The target was Autophagy-related protein 8d: MAISSFKHEHPLEKRQAEAARIREKYPDRIPVIVERAEKSDVPDIDRKKYLVPADLTVGQFVYVVRKRIKLSPEKAIFIFVKNILPPTAAIMSAIYEEHKDEDGFLYMSYSGENTFGIFF

The starting antibody Fv, numbered sequentially along each chain, was: VH: QVQLQQSGPRLVRPSQTLSLTCAISGDSITSSNAYWSWIRQSPSRGLEWLGRTSVGDSSSNDYAVSVKSRITVNPDTSRNQFTLQLNSVTPEDTALYYCARGDTSLPGWFPETIDYWGQGTLVTVSS VL: QSALTQPASVSGSPGQSITISCTGTSSGIGSGNFVNWYQQHPDKAPKVLLYEVNKRASGVSSRFSGSKSGNTASLTISGLQAEDQADYHCSSLDLLLGTVFGGGTKLTVL

Structure prediction before any mutation:
């Protein structure tokens, strides 16, 4: 049972309390949970919790994730929010306001496959 | 109050595994909000955080990117201790190694505050 | 390389105030990341001095204070004493690297 979902491992009440404390202490930061998409061939990530600057771009954050998992230079990585591939120039605070979870975290998943392209 | 006592070999040959042990007294390895870390110090690189483990309510490990492929930090709850294993060492791994206790108000989100340090073990990697 | 830059050395006379800087990037210190400070006497393990920018660890003299502005955190030691002669290290969280330390600053008390 290699459950990768932060939501599965932590009750909603605990997740809400944690996010509220973070937002109170760091109101200009975005609390992000990053997890590997199911069945992806890219390496798993060893750190799921990121407190990112509000003005960081999605592309800059993709770079951080790529370096954390030490992805081979020839392999692609795609980072999704609610199954949507956000533009690399989008600002993380804007993504947060539009897509934050009911618990107050922003959930992002990464994959070596662009599943969005598959459905076209 | 909290004391960290290190043990392990001081000379390791290149390509071998460096193994160190840290015994904890005055606290439990399962203490909530506690992180159990390894940090090393050398003249050329200064202090270098290597990695940590936590056991409390939510077990987790976090490793520095520079050593992630070679490092393991293992808790041993039955002996109230934790270990460092650093594989495939080279002379560049020669350093003074510290075990340490870290504290944080929200595990995983803030930098830990290293509030207790072991005595240090100078490990030389040489043939 | 370290994401945190400290001066290699600073000096002061007994009774004076000195400040040690720690400069990072906008993705680190500049965006509200906390900074910790550690004091290390020769042949001793470091010990925590300040955490969360300006909070003193237990037993630390009020002569030690901390601040942060923009990308720079500062440790100020007032009423400098001979026993303050030591190395001082800042530490913070880097999104890419994890926990990082500055290169350290040797304080000499003249």
């Amino acid at each position: 049972m290699a459950i990768s979902s932060f939501k599965h491992e932590h009750p909603l009440e605990k997740r809400q309390a944690e996010a509220a404390r973070i937002r109170e202490k760091y109101p200009d930061r975005i609390p992000v949970i990053v997890e590997r998409a199911e069945k992806s061939d890219v390496p798993d990530i060893d750190r799921k919790k990121y407190l990112v600057p509000a003005d960081l771009t999605v592309g800059q954050f993709v770079y951080v994730v790529r370096k954390r998992i030490k992805l081979s230079p020839e392999k692609a990585i795609f980072i999704f929010v609610k199954n949507i591939l956000p533009p690399t120039a989008a600002i993380m605070s804007a993504i947060y306001e539009e897509h934050k979870d009911e618990d107050g975290f922003l959930y992002m998943s990464y994959s070596g496959e662009n599943t969005f392209g598959i459905f076209f | 109050q909290v004391q960290l006592q290190q043990s392990g070999p001081r000379l390791v040959r290149p390509s071998q595994t460096l193994s160190l042990t840290c015994a904890i007294s005055g606290d439990s390895i399962t203490s909530s909000n506690a992180y159990w870390s390894w940090i090393r110090q050398s003249p050329s690189r200064g202090l270098e955080w290597l990695g940590r483990t936590s056991v409390g309510d939510s077990s987790s490990n976090d490793y520095a990117v520079s050593v992630k492929s070679r490092i393991t930090v293992n808790p041993d709850t039955s002996r109230n201790q934790f270990t460092l294993q650093l594989n495939s060492v080279t002379p560049e791994d020669t350093a003074l190694y510290y075990c340490a206790r870290g504290d944080t108000s929200l595990p995983g989100w803030f930098p830990e505050t290293i509030d207790y340090w072991g005595q240090g073990t100078l490990v030389t990697v040489s043939s | 390389q370290s994401a945190l830059t400290q001066p290699a050395s600073v000096s002061g006379s007994p009774g004076q105030s000195i400040t040690i800087s720690c400069t990072g990037t906008s993705s680190g210190i500049g965006s509200g990341n906390f900074v910790n400070w550690y004091q290390q006497h020769p042949d001793k393990a470091p010990k925590v001095l300040l955490y969360e920018v300006n909070k003193r660890a237990s037993g630390v003299s009020s002569r030690f204070s901390g601040s942060k502005s923009g990308n720079t955190a500062s440790l100020t030691i007032s009423g400098l004493q001979a026993e303050d002669q030591a190395d001082y290290h800042c530490s913070s969280l880097d999104l890419l690297l994890g926990t990082v330390f500055g290169g350290g600053t040797k304080l000499t008390v003249l």

All structures and binding effects described here were computed predictions, not measurements.

The first design changed heavy-chain Trp109 to Asn, heavy-chain Phe110 to Trp and light-chain Gly98 to Arg. Trp109 had hydrogen-bonded to target Glu18 in a pocket lined by Ile22, Pro31, Ile33, Lys49, Tyr50, Leu51 and Phe105. Phe110 had rested against target Tyr26 and Leu51, while Gly98 had grazed Arg47 and Arg68. The result was expected to be a weaker binder than the starting template. It could not be placed reliably, plausibly because Asn was too small and polar for the pocket.

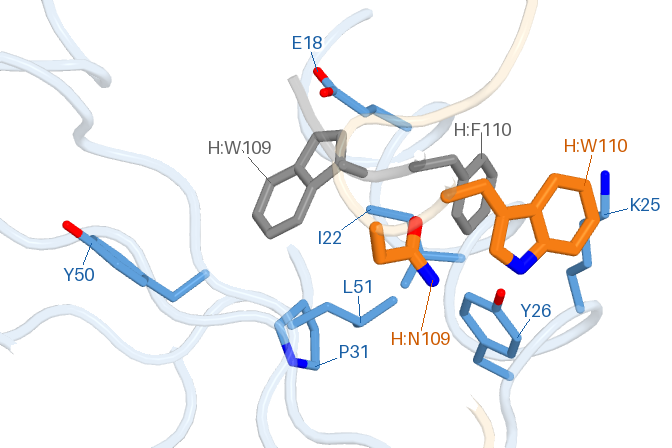
Heavy-chain Trp109 to Asn and Phe110 to Trp (old gray, new orange), with target residues including Glu18, Tyr26 and Leu51 in blue. Only one of the repeated predictions is pictured each time, with dashes for its possible hydrogen bonds; the text goes by what most predictions agree on, which may be fewer bonds.

Heavy-chain Leu106 to Trp and Trp109 to Lys came with light-chain Ser27 to Ile. Leu106 had contacted target Arg21 and Ile22 beside the Trp109 pocket, whereas Ser27 had no lasting contact. A much weaker binder was expected. No dependable pose emerged; burying a charge may have been costly, though no mutation was isolated.

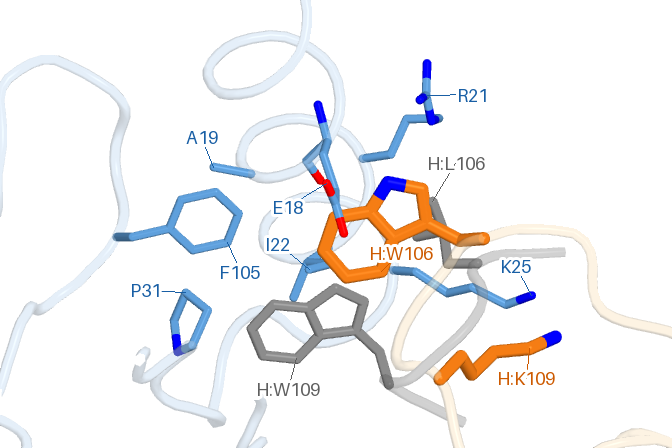
Heavy-chain Trp109 to Lys and Leu106 to Trp, near target Glu18, Arg21 and Ile22.

Heavy-chain Trp109 to Glu replaced the pocket residue alone. This design was expected to be a far weaker binder. Its pose was uncertain, but the result suggested that an acid could not substitute for the large indole ring in these mostly nonpolar surroundings.

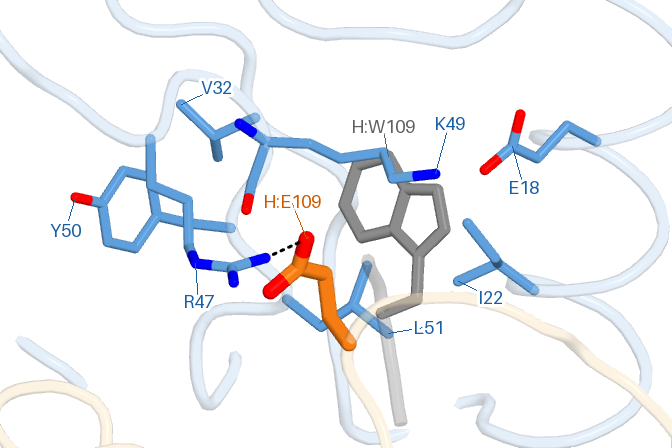
Heavy-chain Trp109 to Glu, with target Glu18, Ile22, Lys49 and Leu51.

Heavy-chain Ser58 to Thr and Trp109 to Met accompanied light-chain Glu52 to Asp. Ser58 had lacked a steady partner, Trp109 had filled the pocket, and Glu52 had formed a salt bridge with target Lys25. The combination was expected to be a weaker binder. Without a reliable pose the cause remained open: Met lacks the indole's breadth and hydrogen-bond donor, and Asp may have fallen short of Lys25.

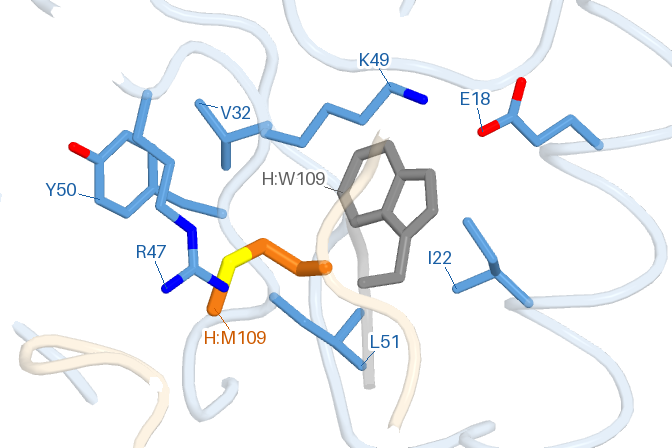
Heavy-chain Trp109 to Met, with target Glu18, Ile22 and Leu51.

Heavy-chain Leu106 to Ile was paired with light-chain Leu95 to Met. The former leucine had touched target Arg21 and Ile22, the latter Val52 and Val64. Expected to be a stronger binder, this design became the template. Ile106 added target Tyr26, while Met95 also reached Pro53, Leu56 and Phe61 and made a backbone hydrogen bond to Arg47. Broader nonpolar packing at either site could have explained the gain.

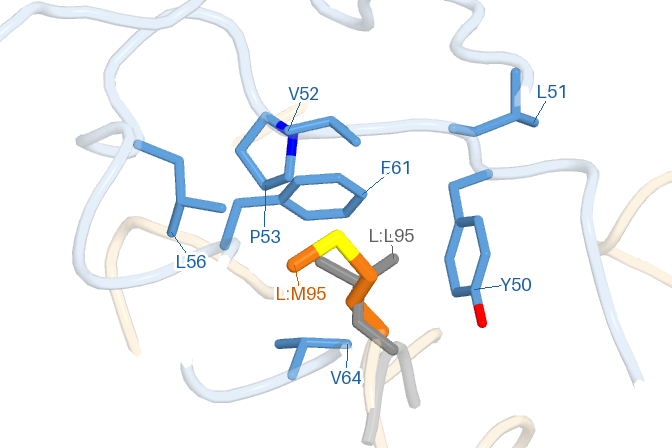
Light-chain Leu95 to Met, among target Val52, Pro53, Leu56, Phe61 and Val64.

Light-chain Gly28 to His, Ser31 to Arg and Leu93 to Ser followed. Gly28 had made a backbone hydrogen bond to target Arg29, Ser31 had brushed Asp28 and Arg29, and Leu93 had no stable contact. The expectation was a much weaker binder. Arg31 took over the backbone bond, touched target Pro53 and paired with Asp55, but His28 lost contact. These contacts did not explain the size of the drop.

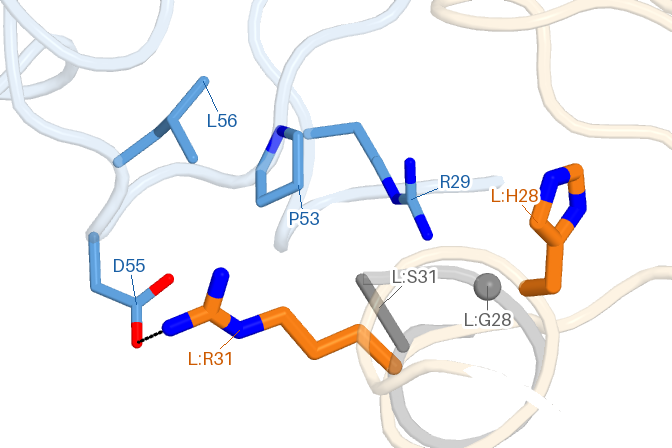
Light-chain Ser31 to Arg and Gly28 to His, with target Arg29, Pro53 and Asp55.

The next design carried light-chain Asn33 to Lys, Leu93 to Asp and Met95 to Leu. Asn33 had skimmed target Tyr26, Leu93 had no regular partner, and Met95 had covered the patch around Val52. It was expected to be a stronger binder and replaced the template. Lys33 lay against target Arg29, with which Asp93 formed a salt bridge. Leu95 gave up target Leu56 and Phe61 but gained Tyr50. The new charge pair may have helped, although several other contacts also changed.

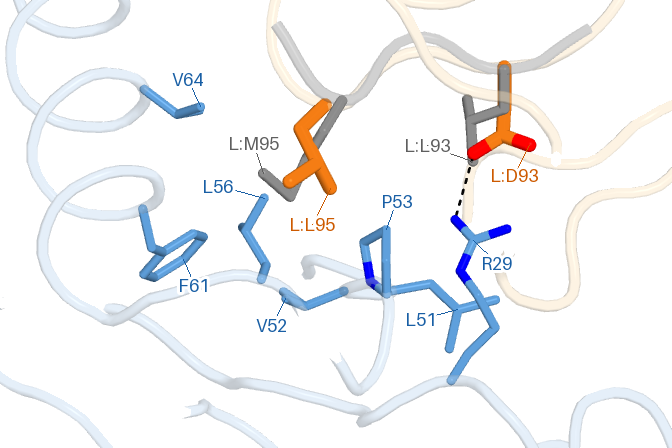
Light-chain Met95 to Leu and Leu93 to Asp, with target Arg29, Val52 and Val64.

Light-chain Gly32 to Glu altered a residue in faint contact with target Tyr26, Asp28 and Arg29. A far weaker binder was expected. Glu32 found no steady partner, and its neighbors let go: Ser31 of target Pro53 and Asp55, Lys33 of Arg29. The loop probably depended on glycine's small size or backbone freedom.

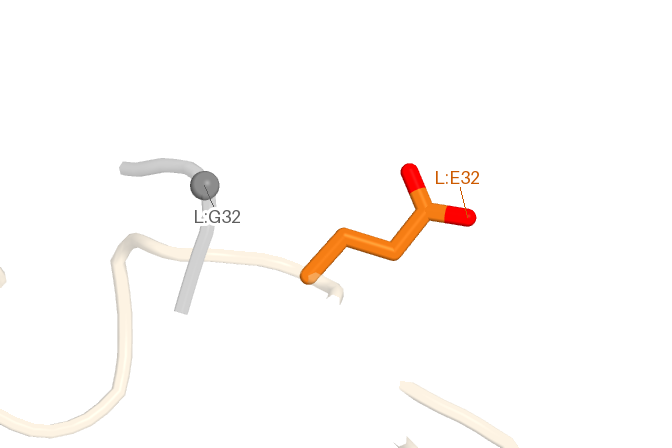
Light-chain Gly32 to Glu, with no target residue near enough to draw.

Heavy-chain Ser58 to Arg was combined with light-chain Phe34 to Trp. Ser58 had no persistent contact, and Phe34 had leaned on target Tyr26. This pair was expected to give a weaker binder. Arg58 stayed unengaged and Trp34 kept Tyr26, but light-chain Ser31 lost target Pro53 and Asp55, perhaps because the larger ring displaced the loop.

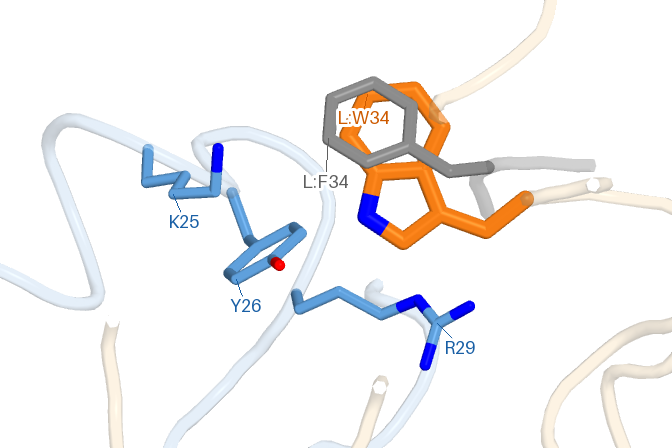
Light-chain Phe34 to Trp, beside target Lys25, Tyr26 and Arg29.

Heavy-chain Pro107 to Tyr and Pro111 to Gly joined light-chain Phe34 to Tyr. Pro107 had grazed target Glu18 and Lys49, and the other two had contacted Tyr26. The design was expected to be a much weaker binder. No trustworthy pose was obtained, but removing both prolines may have loosened the loop carrying heavy-chain Trp109.

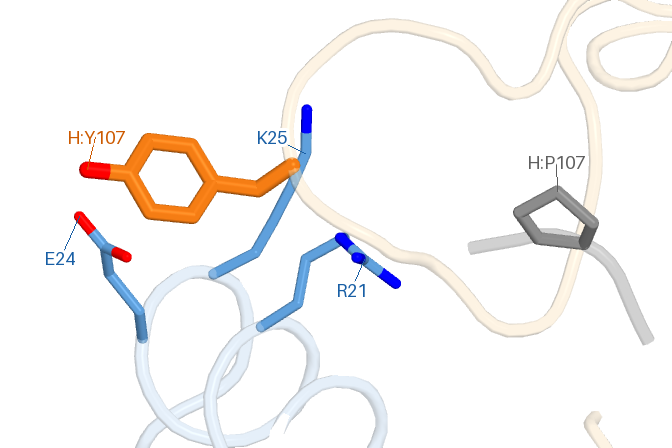
Heavy-chain Pro107 to Tyr, with target Arg21, Glu24 and Lys25.

Another design changed heavy-chain Phe110 to Leu, light-chain Ser31 to Asp and light-chain Leu96 to Gly. In the template, Phe110 touched target Arg47, Ser31 engaged Pro53 and Asp55, and Leu96 lay along Lys67 and Arg68. A weaker binder was expected. Leu110 met target Tyr26 and Asp31 formed a salt bridge with Arg29, but Gly96 scarcely reached the target. Lost packing may have outweighed the added charge pairing.

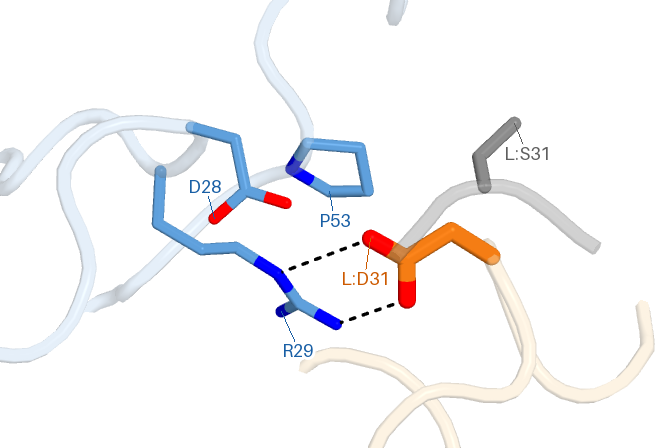
Light-chain Ser31 to Asp, with target Asp28, Arg29 and Pro53.

Light-chain Leu96 to Val shortened the residue that had contacted target Lys67 and Arg68, with a backbone hydrogen bond to the latter. This design was expected to be a stronger binder and became the template. Val96 kept that bond and the Lys67 contact, adding packing against target Val64 and a backbone bond to Arg47. Its compact, branched shape probably seated the loop more snugly.

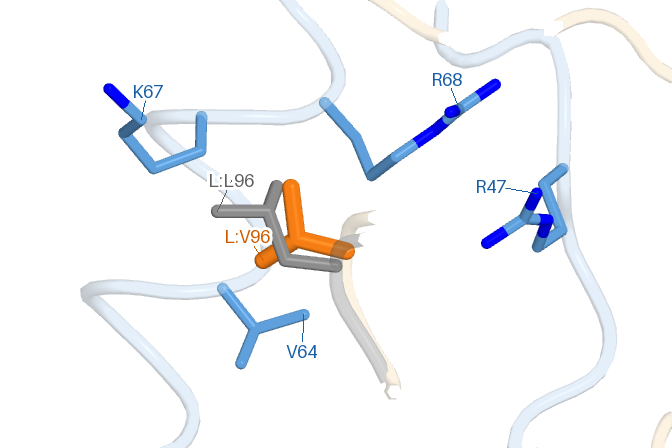
Light-chain Leu96 to Val, with target Arg47, Val64, Lys67 and Arg68.

Light-chain Ser31 to Gln, Gly32 to Leu and Gly98 to Asp were tried together. Ser31 had engaged target Pro53 and Asp55, Gly32 had brushed Tyr26, Asp28 and Arg29, and Gly98 had grazed Arg47. The result was expected to be a far weaker binder. Asp98 formed salt bridges with target Arg47 and Arg68, but the pose shifted. Gln31 lacked the Asp55 bond, Leu32 had no stable contact, and heavy-chain Tyr63 and Val65 lost backbone bonds to the target. Replacing Gly32 may again have contributed.

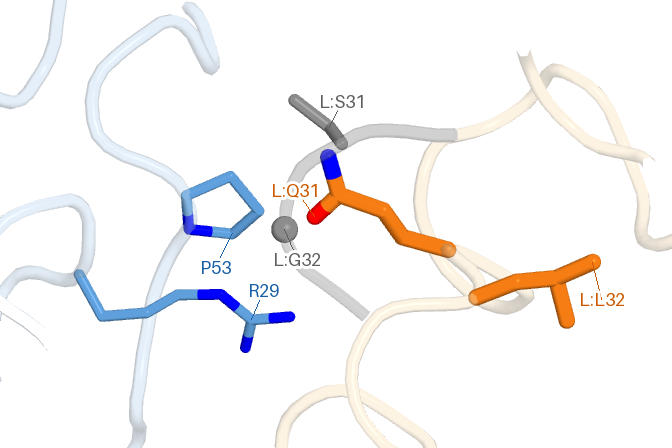
Light-chain Ser31 to Gln and Gly32 to Leu, with target Arg29 and Pro53.

Heavy-chain Gly108 to Arg came with light-chain Leu95 to Ile and Val96 to Met. Gly108 had lightly touched target Lys49, Leu95 had covered Tyr50, Val52 and Val64, and Val96 had met Val64 and Lys67. A much weaker binder was expected. The complex could not be modeled confidently; arginine may have crowded the loop or been repelled by Lys49.

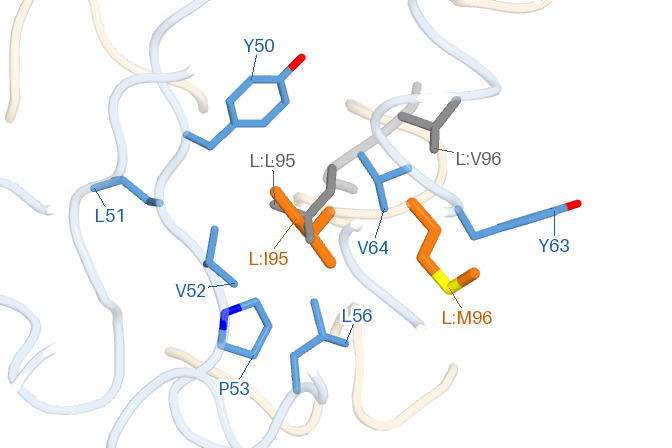
Light-chain Leu95 to Ile and Val96 to Met, with target Tyr50, Val52 and Val64.

The best design carried heavy-chain Leu106 to Ile and light-chain Asn33 to Lys, Leu93 to Asp and Leu96 to Val. Its interface was confidently modeled, and it was expected to be a far stronger binder than the start: VH: QVQLQQSGPRLVRPSQTLSLTCAISGDSITSSNAYWSWIRQSPSRGLEWLGRTSVGDSSSNDYAVSVKSRITVNPDTSRNQFTLQLNSVTPEDTALYYCARGDTSIPGWFPETIDYWGQGTLVTVSS VL: QSALTQPASVSGSPGQSITISCTGTSSGIGSGKFVNWYQQHPDKAPKVLLYEVNKRASGVSSRFSGSKSGNTASLTISGLQAEDQADYHCSSDDLVLGTVFGGGTKLTVL

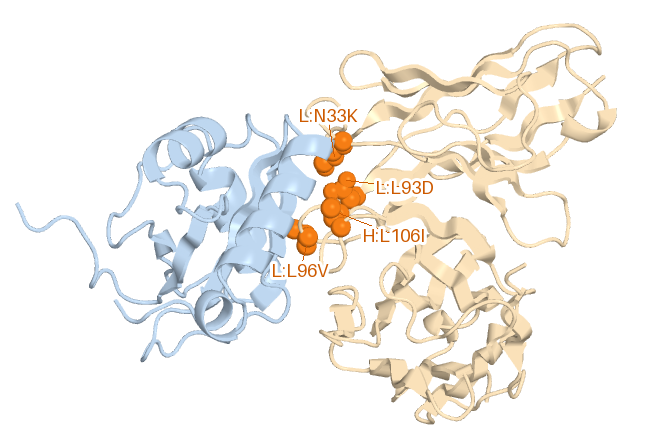
The final complex, with the target pale blue, the binder pale orange and side chains differing from the start as orange spheres.

Overall, the predictions favored Trp at heavy-chain 109 in the target's Ile22 and Leu51 pocket, flanked by a nonpolar residue such as Ile106. They also favored light-chain Leu95 and compact Val96 over target Val52 and Val64. At the rim, light-chain Phe34 and heavy-chain Pro111 covered target Tyr26, while acidic light-chain Glu52 and Asp93 paired with target Lys25 and Arg29. The clearest changes to avoid were Glu in place of heavy-chain Trp109 or light-chain Gly32. Combined mutations also cautioned against other Trp109 replacements, removing loop prolines, enlarging loop glycines, or gaining salt bridges at the expense of existing packing and backbone bonds.